# Fitting a minibinder to an Antigen I/II N-terminal domain-containing protein

The surface our binder covers is a hydrophobic stretch of helices and loops, bordered by acidic side chains. It belongs to the target, an Antigen I/II N-terminal domain-containing protein from Proteiniclasticum. None of these binders has been made or assayed, and every structure and binding effect is a prediction.

Target sequence: MKRKIIAGFMLLLLAFSFGCSKKDEVKEPQEGSPVGTDGEEEESAGPNVDKNLLSVEVTLPPDMAGDLSGFDREVYLKENPDFSDAKVMEDGSLWIKMSRDKHKEMMEEMSESIKETFNELIEGEDTPYIKDIRTSNGYKEVEVYVDRAGYENAFDFSGLTILLSVGFYQTFQGEEVELHLKYMDADTEEIIQESFLPEE

Starting binder, 75 residues: NDDEEEEEEDKIMRKKALRIIKKYIKRMFKRVGLGGDDDDFDDEDNPFFSPYMKMAAEFLEEEMERRRRRRRRSQ

This is the structural model for those sequences.
């Protein structure tokens, strides 16, 4: 299990290119218009001001991007207004550009989606043996608290679901995928199963 | 015969789990404008999810093998 999944997941994640085309950008604080910080002045940026210097680029490899033979840049950007540019590369990969602010918003939305997914695993009917999920270190450490008998007799898919969710988050952050996944006995807090992903 | 019956049960559970995993994969990719419309949600053989569905299928095959090993030990 872990070896096959890790190898396939690593191939997909290693094919991601997180080219960050940025200059000496100072960070931008939150709610705009504190004083004195140009990086957060969206209003000083008429359509042609150097906002492009504050961009994040993500490249999805061909096997992640799917069949893009009908790709139309204008249609894609219209349907995805948070992206400032996109194109299909000659190898079939999809290159996407967005502002640092939009990238931050996307990462926050991905984090909320991860939390929703975890809540469905805990409260839903598909994995009734999962009682709690605790995370730390930016989702790099995940503890899944389970009813031991239920977990050991289950056809469990939660490990893959967790890996995909947090791995995508880490990849879009420009980080290497790194997950320490533990299944814990909810009653005794003993470790039932422990994985360090990707497996080397 | 017992092996054939349990293998069929595992295939049914695998198919159900794959459908559930597909839901989560579609959720992730919707944020970047990939993964298609709702019609992809209902098609388990959709080739446009190929890399992730292949990874999911391999994951579930390993779970089937782990379940078979547990059954052998409890006999």
């Amino acid at each position: 299990m872990k070896r096959k999944i890790i190898a396939g997941f690593m191939l997909l994640l290693l094919a991601f290119s997180f080219g960050c085309s940025k200059k000496d950008e100072v960070k931008e604080p939150q709610e705009g218009s504190p004083v004195g910080t140009d990086g957060e002045e969206e209003e000083s940026a008429g359509p042609n001001v150097d906002k492009n210097l504050l961009s994040v680029e993500v490249t999805l490899p061909p096997d992640m991007a799917g069949d893009l033979s009908g790709f139309d840049r204008e249609v894609y950007l219209k349907e995805n207004p948070d992206f400032s540019d996109a194109k299909v590369m000659e190898d079939g990969s999809l290159w996407i550009k967005m502002s640092r602010d939009k990238h931050k918003e996307m990462m926050e939305e991905m984090s909320e989606s991860i939390k929703e997914t975890f809540n469905e695993l805990i409260e839903g009917e598909d994995t009734p043996y999962i009682k709690d999920i605790r995370t730390s270190n930016g989702y790099k450490e995940v503890e899944v608290y389970v009813d031991r008998a239920g977990y050991e007799n289950a056809f469990d898919f939660s490990g893959l679901t967790i890996l995909l969710s947090v791995g995508f988050y880490q990849t879009f952050q420009g980080e290497e995928v790194e997950l320490h996944l533990k299944y814990m006995d909810a009653d005794t807090e003993e470790i039932i199963q422990e994985s360090f992903l990707p497996e080397e | 015969n017992d092996d054939e019956e349990e293998e069929e049960e595992d295939k049914i559970m695998r198919k159900k789990a794959l459908r559930i995993i597909k839901k989560y994969i579609k959720r992730m990719f919707k944020r970047v404008g990939l993964g298609g419309d709702d019609d992809d949600f209902d098609d388990e053989d959709n080739p446009f999810f190929s890399p992730y569905m292949k990874m999911a299928a391999e994951f579930l095959e390993e779970e089937m093998e782990r379940r078979r090993r547990r059954r052998r030990r409890s006999q």

The binder lays two helices across this surface. The first runs from target Phe155 and Phe157 toward Phe168, passing Glu120 and Glu109, while the second covers target Leu160 and Leu164. Each round modifies the current lead, initially this starting design.

## Round 1: E62L

Binder Glu62, in the second helix, has no steady target contact. Under E62L, interaction with the target is predicted to be essentially unaffected, so the current lead stays. The pose shifts, but leucine finds no lasting partner either, suggesting that added hydrophobicity has little to work with here.

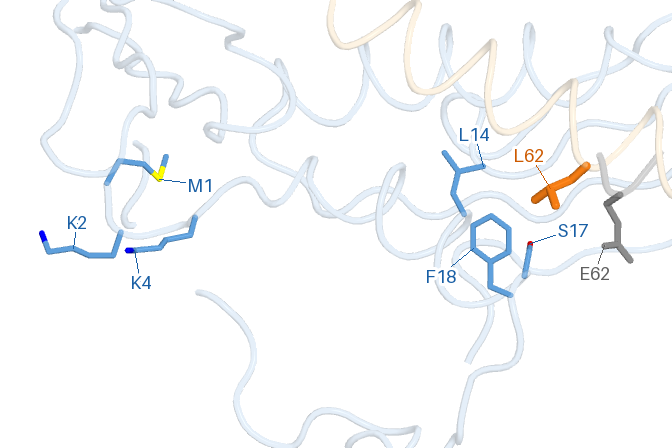
E62L near target Leu14, Ser17 and Phe18, with the old side chain gray, the new one orange and target residues blue. The close-ups each come from a single predicted structure, whose polar contacts are dashed; the description keeps to bonds found in a majority of the models.

## Round 2: F29W+G33S+L60W

Binder Phe29 rests against target Met64 and Phe168, loop residue Gly33 grazes target Tyr76 and Asn80, and binder Leu60 meets target Phe155. This binder is a weaker predicted hit than the current lead and is dropped. It cannot be placed reliably on the target. Two tryptophans may crowd the interface, or the loop may need glycine's flexibility.

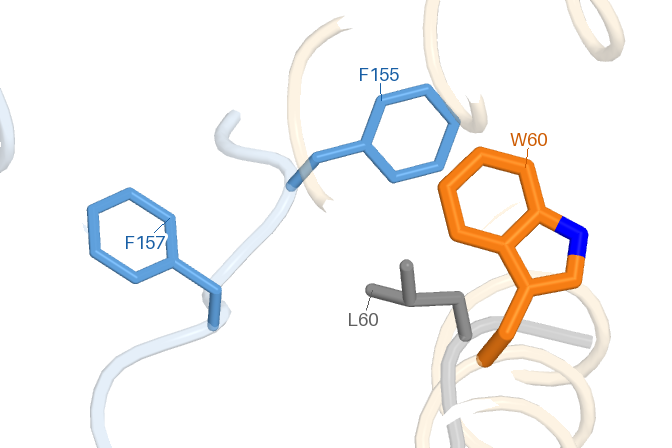
L60W with target Phe155 and Phe157.

## Round 3: M13N

Binder Met13, in the first helix, lies against target Phe155. Predicted affinity following M13N turns out far higher, and this becomes the current lead.

Asn13 still touches Phe155, but the pose moves. Binder Tyr24 trades its hydrogen bond to target Glu120 for packing against Glu120 and Leu121, and binder Met28 reaches target Ser113. The shorter, polar side chain may let the helix settle differently, though the local contact hardly explains so large a gain.

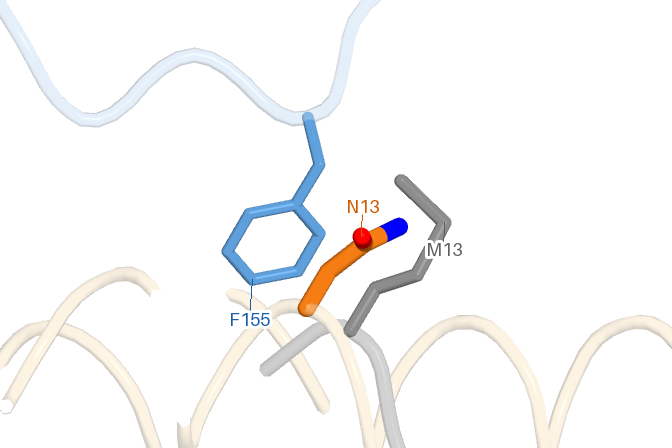
M13N with target Phe155.

## Round 4: Y24F

Binder Tyr24 sits among target Thr117, Glu120, Leu121 and Thr161. Set against the current lead, Y24F is found to be inferior in predicted binding and is not kept. With the hydroxyl gone, the pose shifts and the ring packs only against target Thr117 and Ser165. The loss may reflect this poorer seating, since Tyr24 had no steady hydrogen bond to the target to give up.

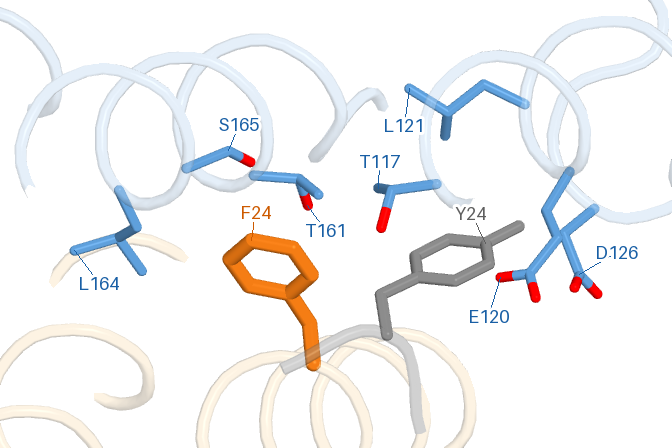
Y24F with target Thr117, Glu120, Leu121, Thr161 and Ser165.

## Round 5: M28L+F59L+L60I

Binder Met28 touches target Ser113, Ser165 and Phe168, while binder Phe59 and Leu60 both meet target Leu160. Modelled binding strength seems level with the current lead, which stays. Leu28 now contacts target Met110 and Phe168, Leu59 keeps target Leu160, and Ile60 turns to target Phe157. These hydrophobic replacements apparently trade one set of contacts for a similar one.

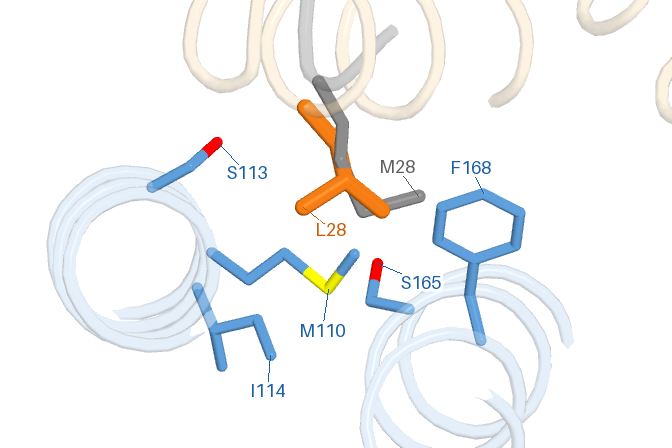
M28L with target Met110, Ser113, Ser165 and Phe168.

## Round 6: I20V

Binder Ile20 lies against target Asp126 and Phe157. Under I20V, the interaction is expected to be about the same, and we keep isoleucine. Valine holds both contacts, so the extra carbon appears dispensable.

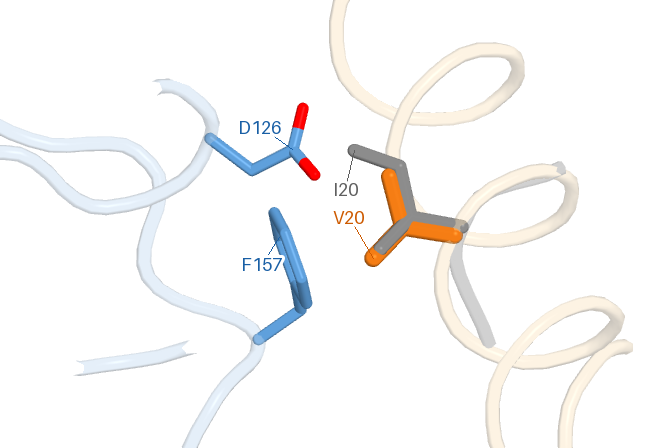
I20V with target Asp126 and Phe157.

## Round 7: A17L+E62Q

Binder Ala17 sits against target Phe157, and binder Glu62 just brushes target Met10. The pair gives a far weaker predicted hit and is discarded. Leu17 still touches Phe157, but the pose shifts and binder Ile21 loses that ring. Leucine may wedge apart a close fit, although Gln62, which only grazes target Lys2, cannot be ruled out.

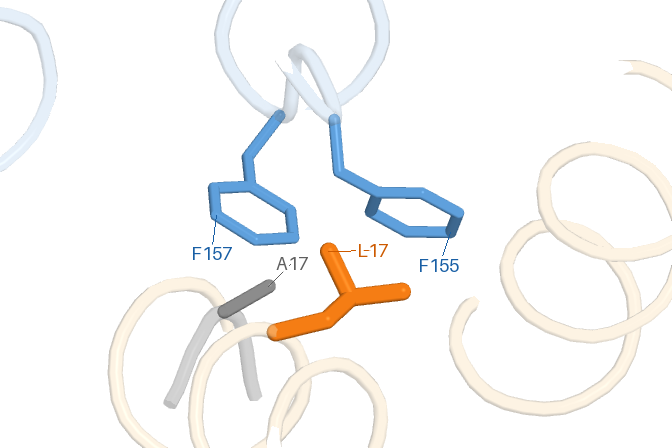
A17L with target Phe155 and Phe157.

## Round 8: R27K

Binder Arg27 forms a salt bridge with target Glu120. Computed affinity following R27K turns out lower, so arginine stays. Lysine keeps the charge but only skims target Ser113, Glu116 and Glu120. The bridge probably depends on arginine's longer reach and broad guanidinium group.

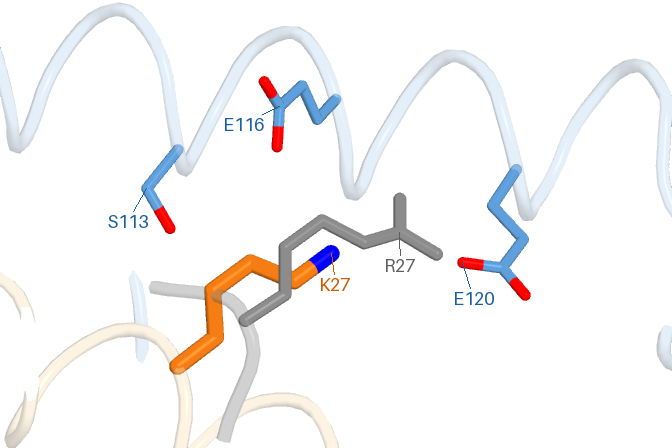
R27K with target Ser113, Glu116 and Glu120.

## Round 9: I21L+V32W+E63W

Binder Ile21 contacts target Phe157 and Leu160, binder Val32 meets target Glu109 and Met110, and binder Glu63 has no steady partner. Against the current lead, predicted binding is far inferior, and the set is dropped.

Leu21 exchanges target Phe157 for Thr161, Trp32 adds target Met106, and Trp63 reaches target Gly159 and Leu160. But the pose shifts, and binder Tyr52 loses its hydrogen bond to the backbone of target Leu164. The large rings may win contacts by displacing the rest of the binder.

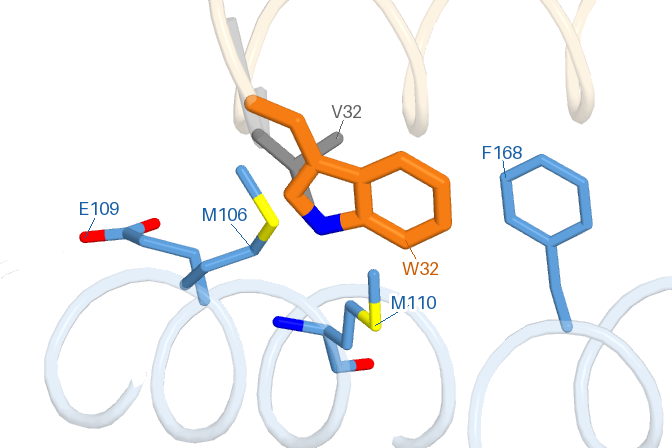
V32W with target Met106, Glu109 and Met110.

## Round 10: R31K+E62V+R66M

Binder Arg31 bridges to target Glu109 and Glu116 and hydrogen-bonds to the Glu109 backbone. Binder Glu62 grazes target Met10, and binder Arg66 has no steady contact. Predicted binding strength seems lower than for the current lead, which stands. Lys31 bridges to target Glu112 and Glu116 but loses both polar links to Glu109. That is a plausible cause, though not isolated, as Val62 and Met66 make little or no contact.

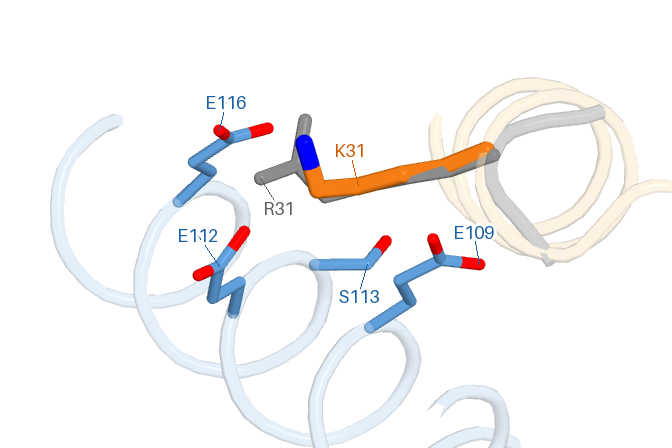
R31K with target Glu109, Glu112, Ser113 and Glu116.

## Round 11: Y24F+P51A+R73A

Binder Tyr24 occupies its site among target Thr117, Glu120, Leu121 and Thr161. In the second helix, Pro51 touches target Gly66 and Arg73 has no steady partner. Under this combination, interaction is predicted to be favoured, and all three replacements enter the current lead.

This time Phe24 keeps all the tyrosine's packing partners. Ala51 only skims the target, while binder Phe48 gains target Ala65. Since Y24F alone fared worse, its companions evidently matter. Removing proline may relax the helix, but the two alanines are not tested separately.

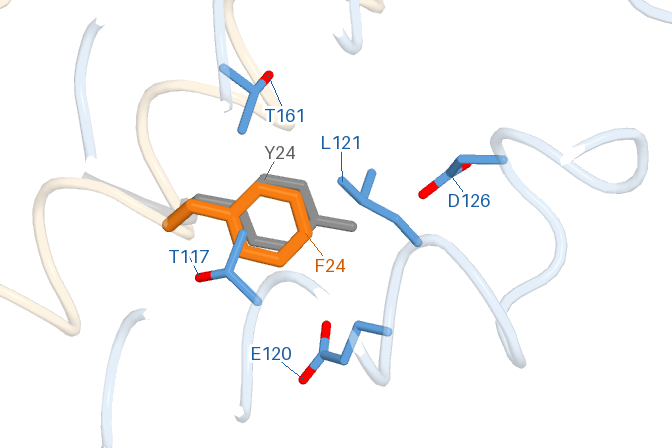
Y24F with target Thr117, Glu120, Leu121 and Thr161.

## Round 12: V32A+Y52A

Binder Val32 touches target Met106, Glu109 and Met110. Binder Tyr52 packs against target Met64, Leu164 and Phe168 and hydrogen-bonds to the Leu164 backbone. The double replacement is a stronger predicted hit and becomes the current lead.

Ala32 retains only target Met110, and Ala52 only target Phe168. Elsewhere, binder Ile25 gains target Leu164, Arg27 hydrogen-bonds to target Thr117, and Met28 reaches target Met110. Less bulk may let the first helix seat better, though neither alanine can take sole credit.

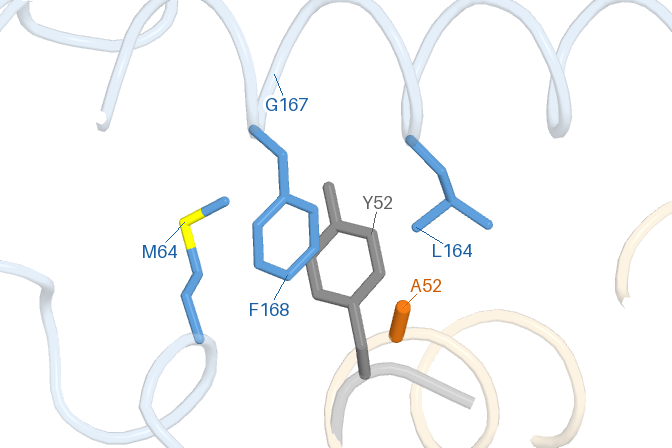
Y52A with target Met64, Leu164 and Phe168.

## Round 13: F59V

Binder Phe59 contacts target Leu13 and Leu160. Predicted affinity following F59V turns out essentially unchanged, so phenylalanine stays. Valine reaches both leucines, suggesting that an aromatic ring is unnecessary here.

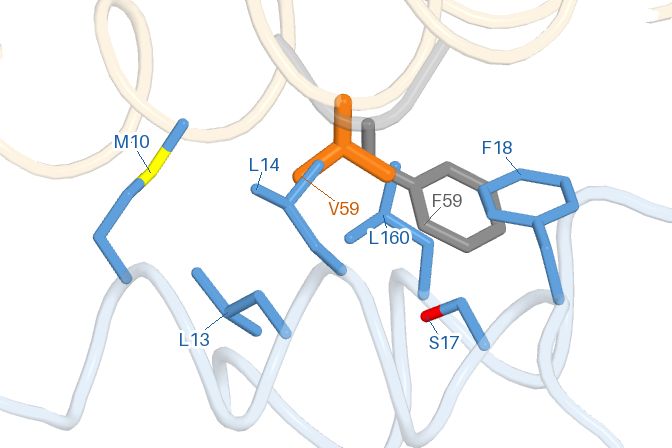
F59V with target Leu13 and Leu160.

## Round 14: R31H+R67L

Binder Arg31 bridges to target Glu109 and Glu116, and binder Arg67 lies against target Phe155. Compared with the current lead, modelled binding is far inferior, and the pair is dropped. Leu67 keeps Phe155, whereas His31 touches target Glu109 and Ser113 without either salt bridge. Histidine is short and mostly neutral, making it the likelier cause, though both replacements remove positive charge.

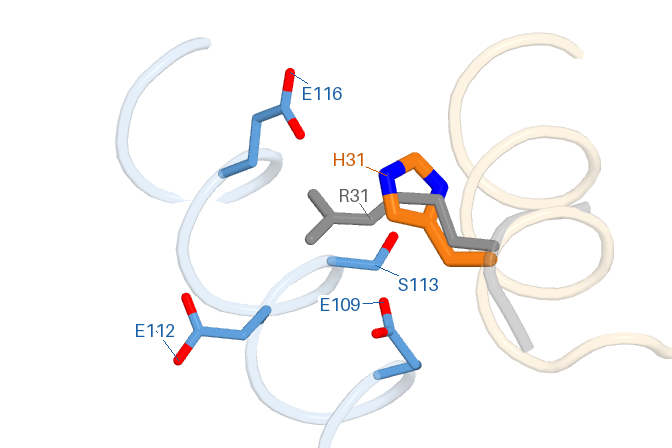
R31H with target Glu109, Glu112, Ser113 and Glu116.

## Round 15: A32L

Binder Ala32, at the end of the first helix, touches target Met110. Predicted binding strength for A32L seems far lower than for the current lead, so alanine stays. Leucine adds target Met106 and Glu109, but binder Met28 loses target Ile114 and a backbone hydrogen bond with target Ser113. Bulk here probably props the helix away, a reading consistent with rounds 9 and 12.

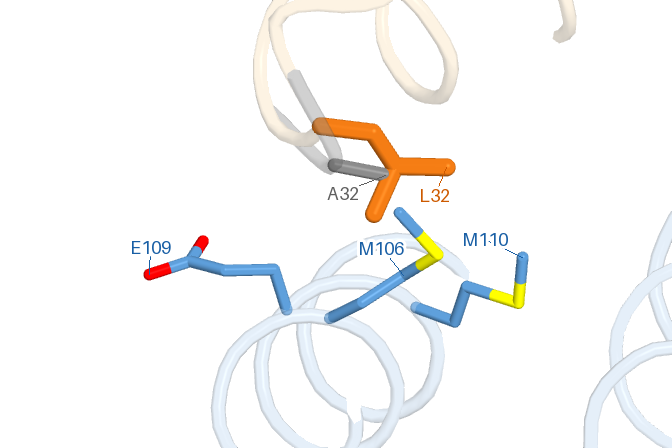
A32L with target Met106, Glu109 and Met110.

## Round 16: I25L+M64V

Binder Ile25 meets target Leu164, and binder Met64 meets target Phe155. Under this pair, interaction is expected to be largely unaffected, and the current lead stands. Both contacts survive, suggesting that these sites accept differently shaped aliphatic side chains.

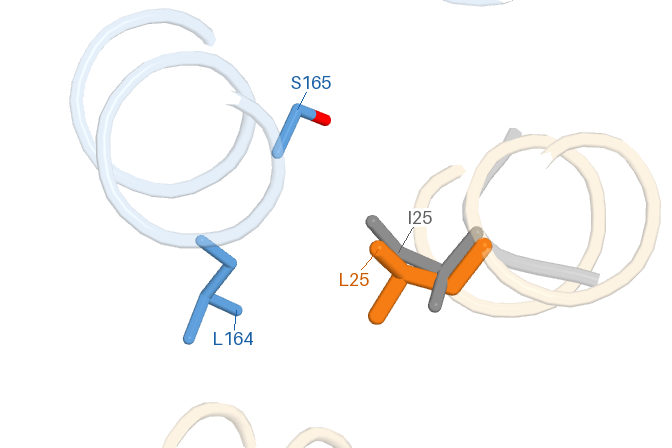
I25L with target Leu164 and Ser165.

## Round 17: E58R

Binder Glu58, in the second helix, has no steady target contact. The E58R binder is a comparable predicted hit and is not adopted. Arginine merely brushes target Phe16, so the reversed charge presumably finds no useful acidic partner.

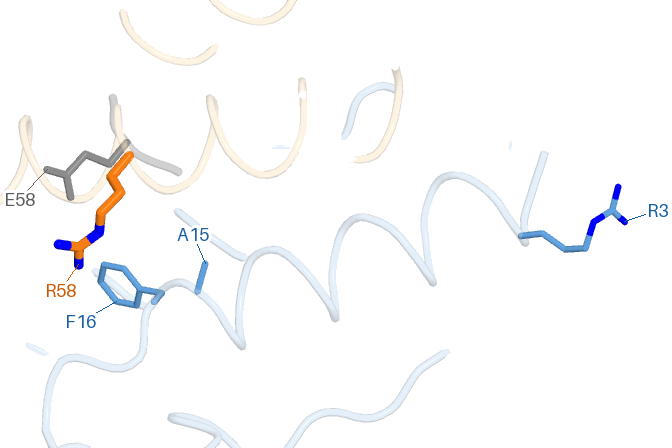
E58R near target Arg3, Ala15 and Phe16.

## Round 18: F29L

Binder Phe29 rests against target Phe168. Computed affinity following F29L turns out about the same, and phenylalanine stays. Leucine scarcely reaches Phe168, but binder Met28 and Phe48 pick up that ring, perhaps compensating.

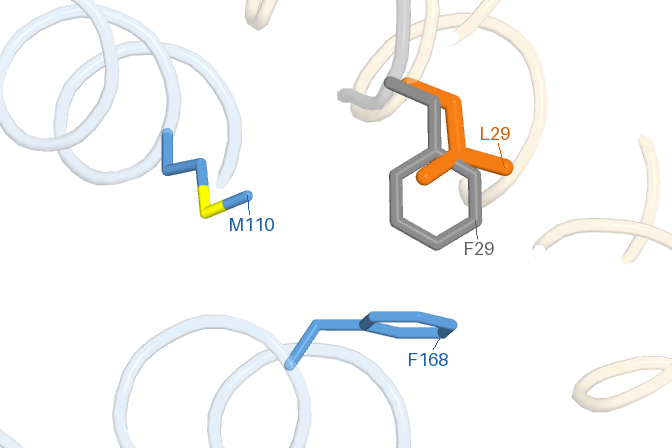
F29L with target Met110 and Phe168.

## What this target wants from a binder

The best design is the one from round 12, carrying M13N+Y24F+V32A+P51A+Y52A+R73A. Its interface is confidently modelled, and it is predicted to bind far better than the starting design.

Final binder: NDDEEEEEEDKINRKKALRIIKKFIKRMFKRAGLGGDDDDFDDEDNPFFSAAMKMAAEFLEEEMERRRRRRRASQ

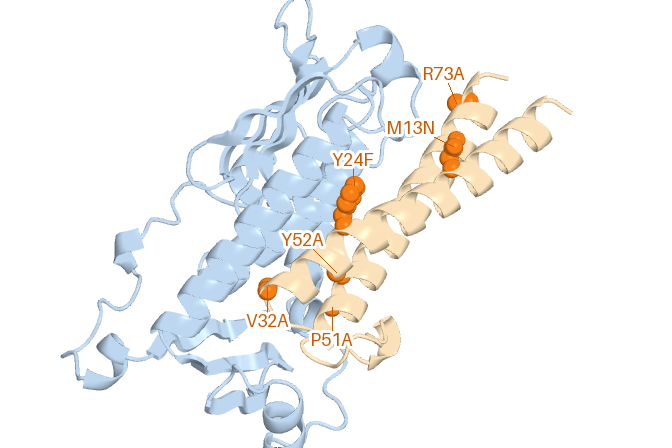
The whole final complex, with the target pale blue, the binder pale orange and side chains that differ from the start as orange spheres.

The predictions favour hydrophobic coverage from binder positions 20, 21, 25, 28, 29, 55, 59, 60 and 64, spread over target Phe155, Phe157, Leu160, Leu164, Phe168 and Met110. Most of these tolerate modest hydrophobic replacements. Binder Leu34 and Phe48 extend the coverage to target Phe83 and Phe172. Position 24 seats an aromatic ring against target Thr117 and Leu121, with phenylalanine favoured only alongside P51A+R73A.

Along the acidic border, the models prefer arginine at binder position 27, facing target Glu116 and Glu120, and probably at 31, facing target Glu109 and Glu116. They also favour asparagine over methionine at binder position 13, alanine at 32 and, less certainly, alanine at 17, 51 and 52.

The predictions argue against bulk at position 32 and probably 17, against crowding the interface with tryptophans, and against shortening those two arginines. The changes tried at the peripheral positions 58 and 62 bring no gain. Overall, the models favour side chains that let the first helix seat well over ones that merely touch more of the target.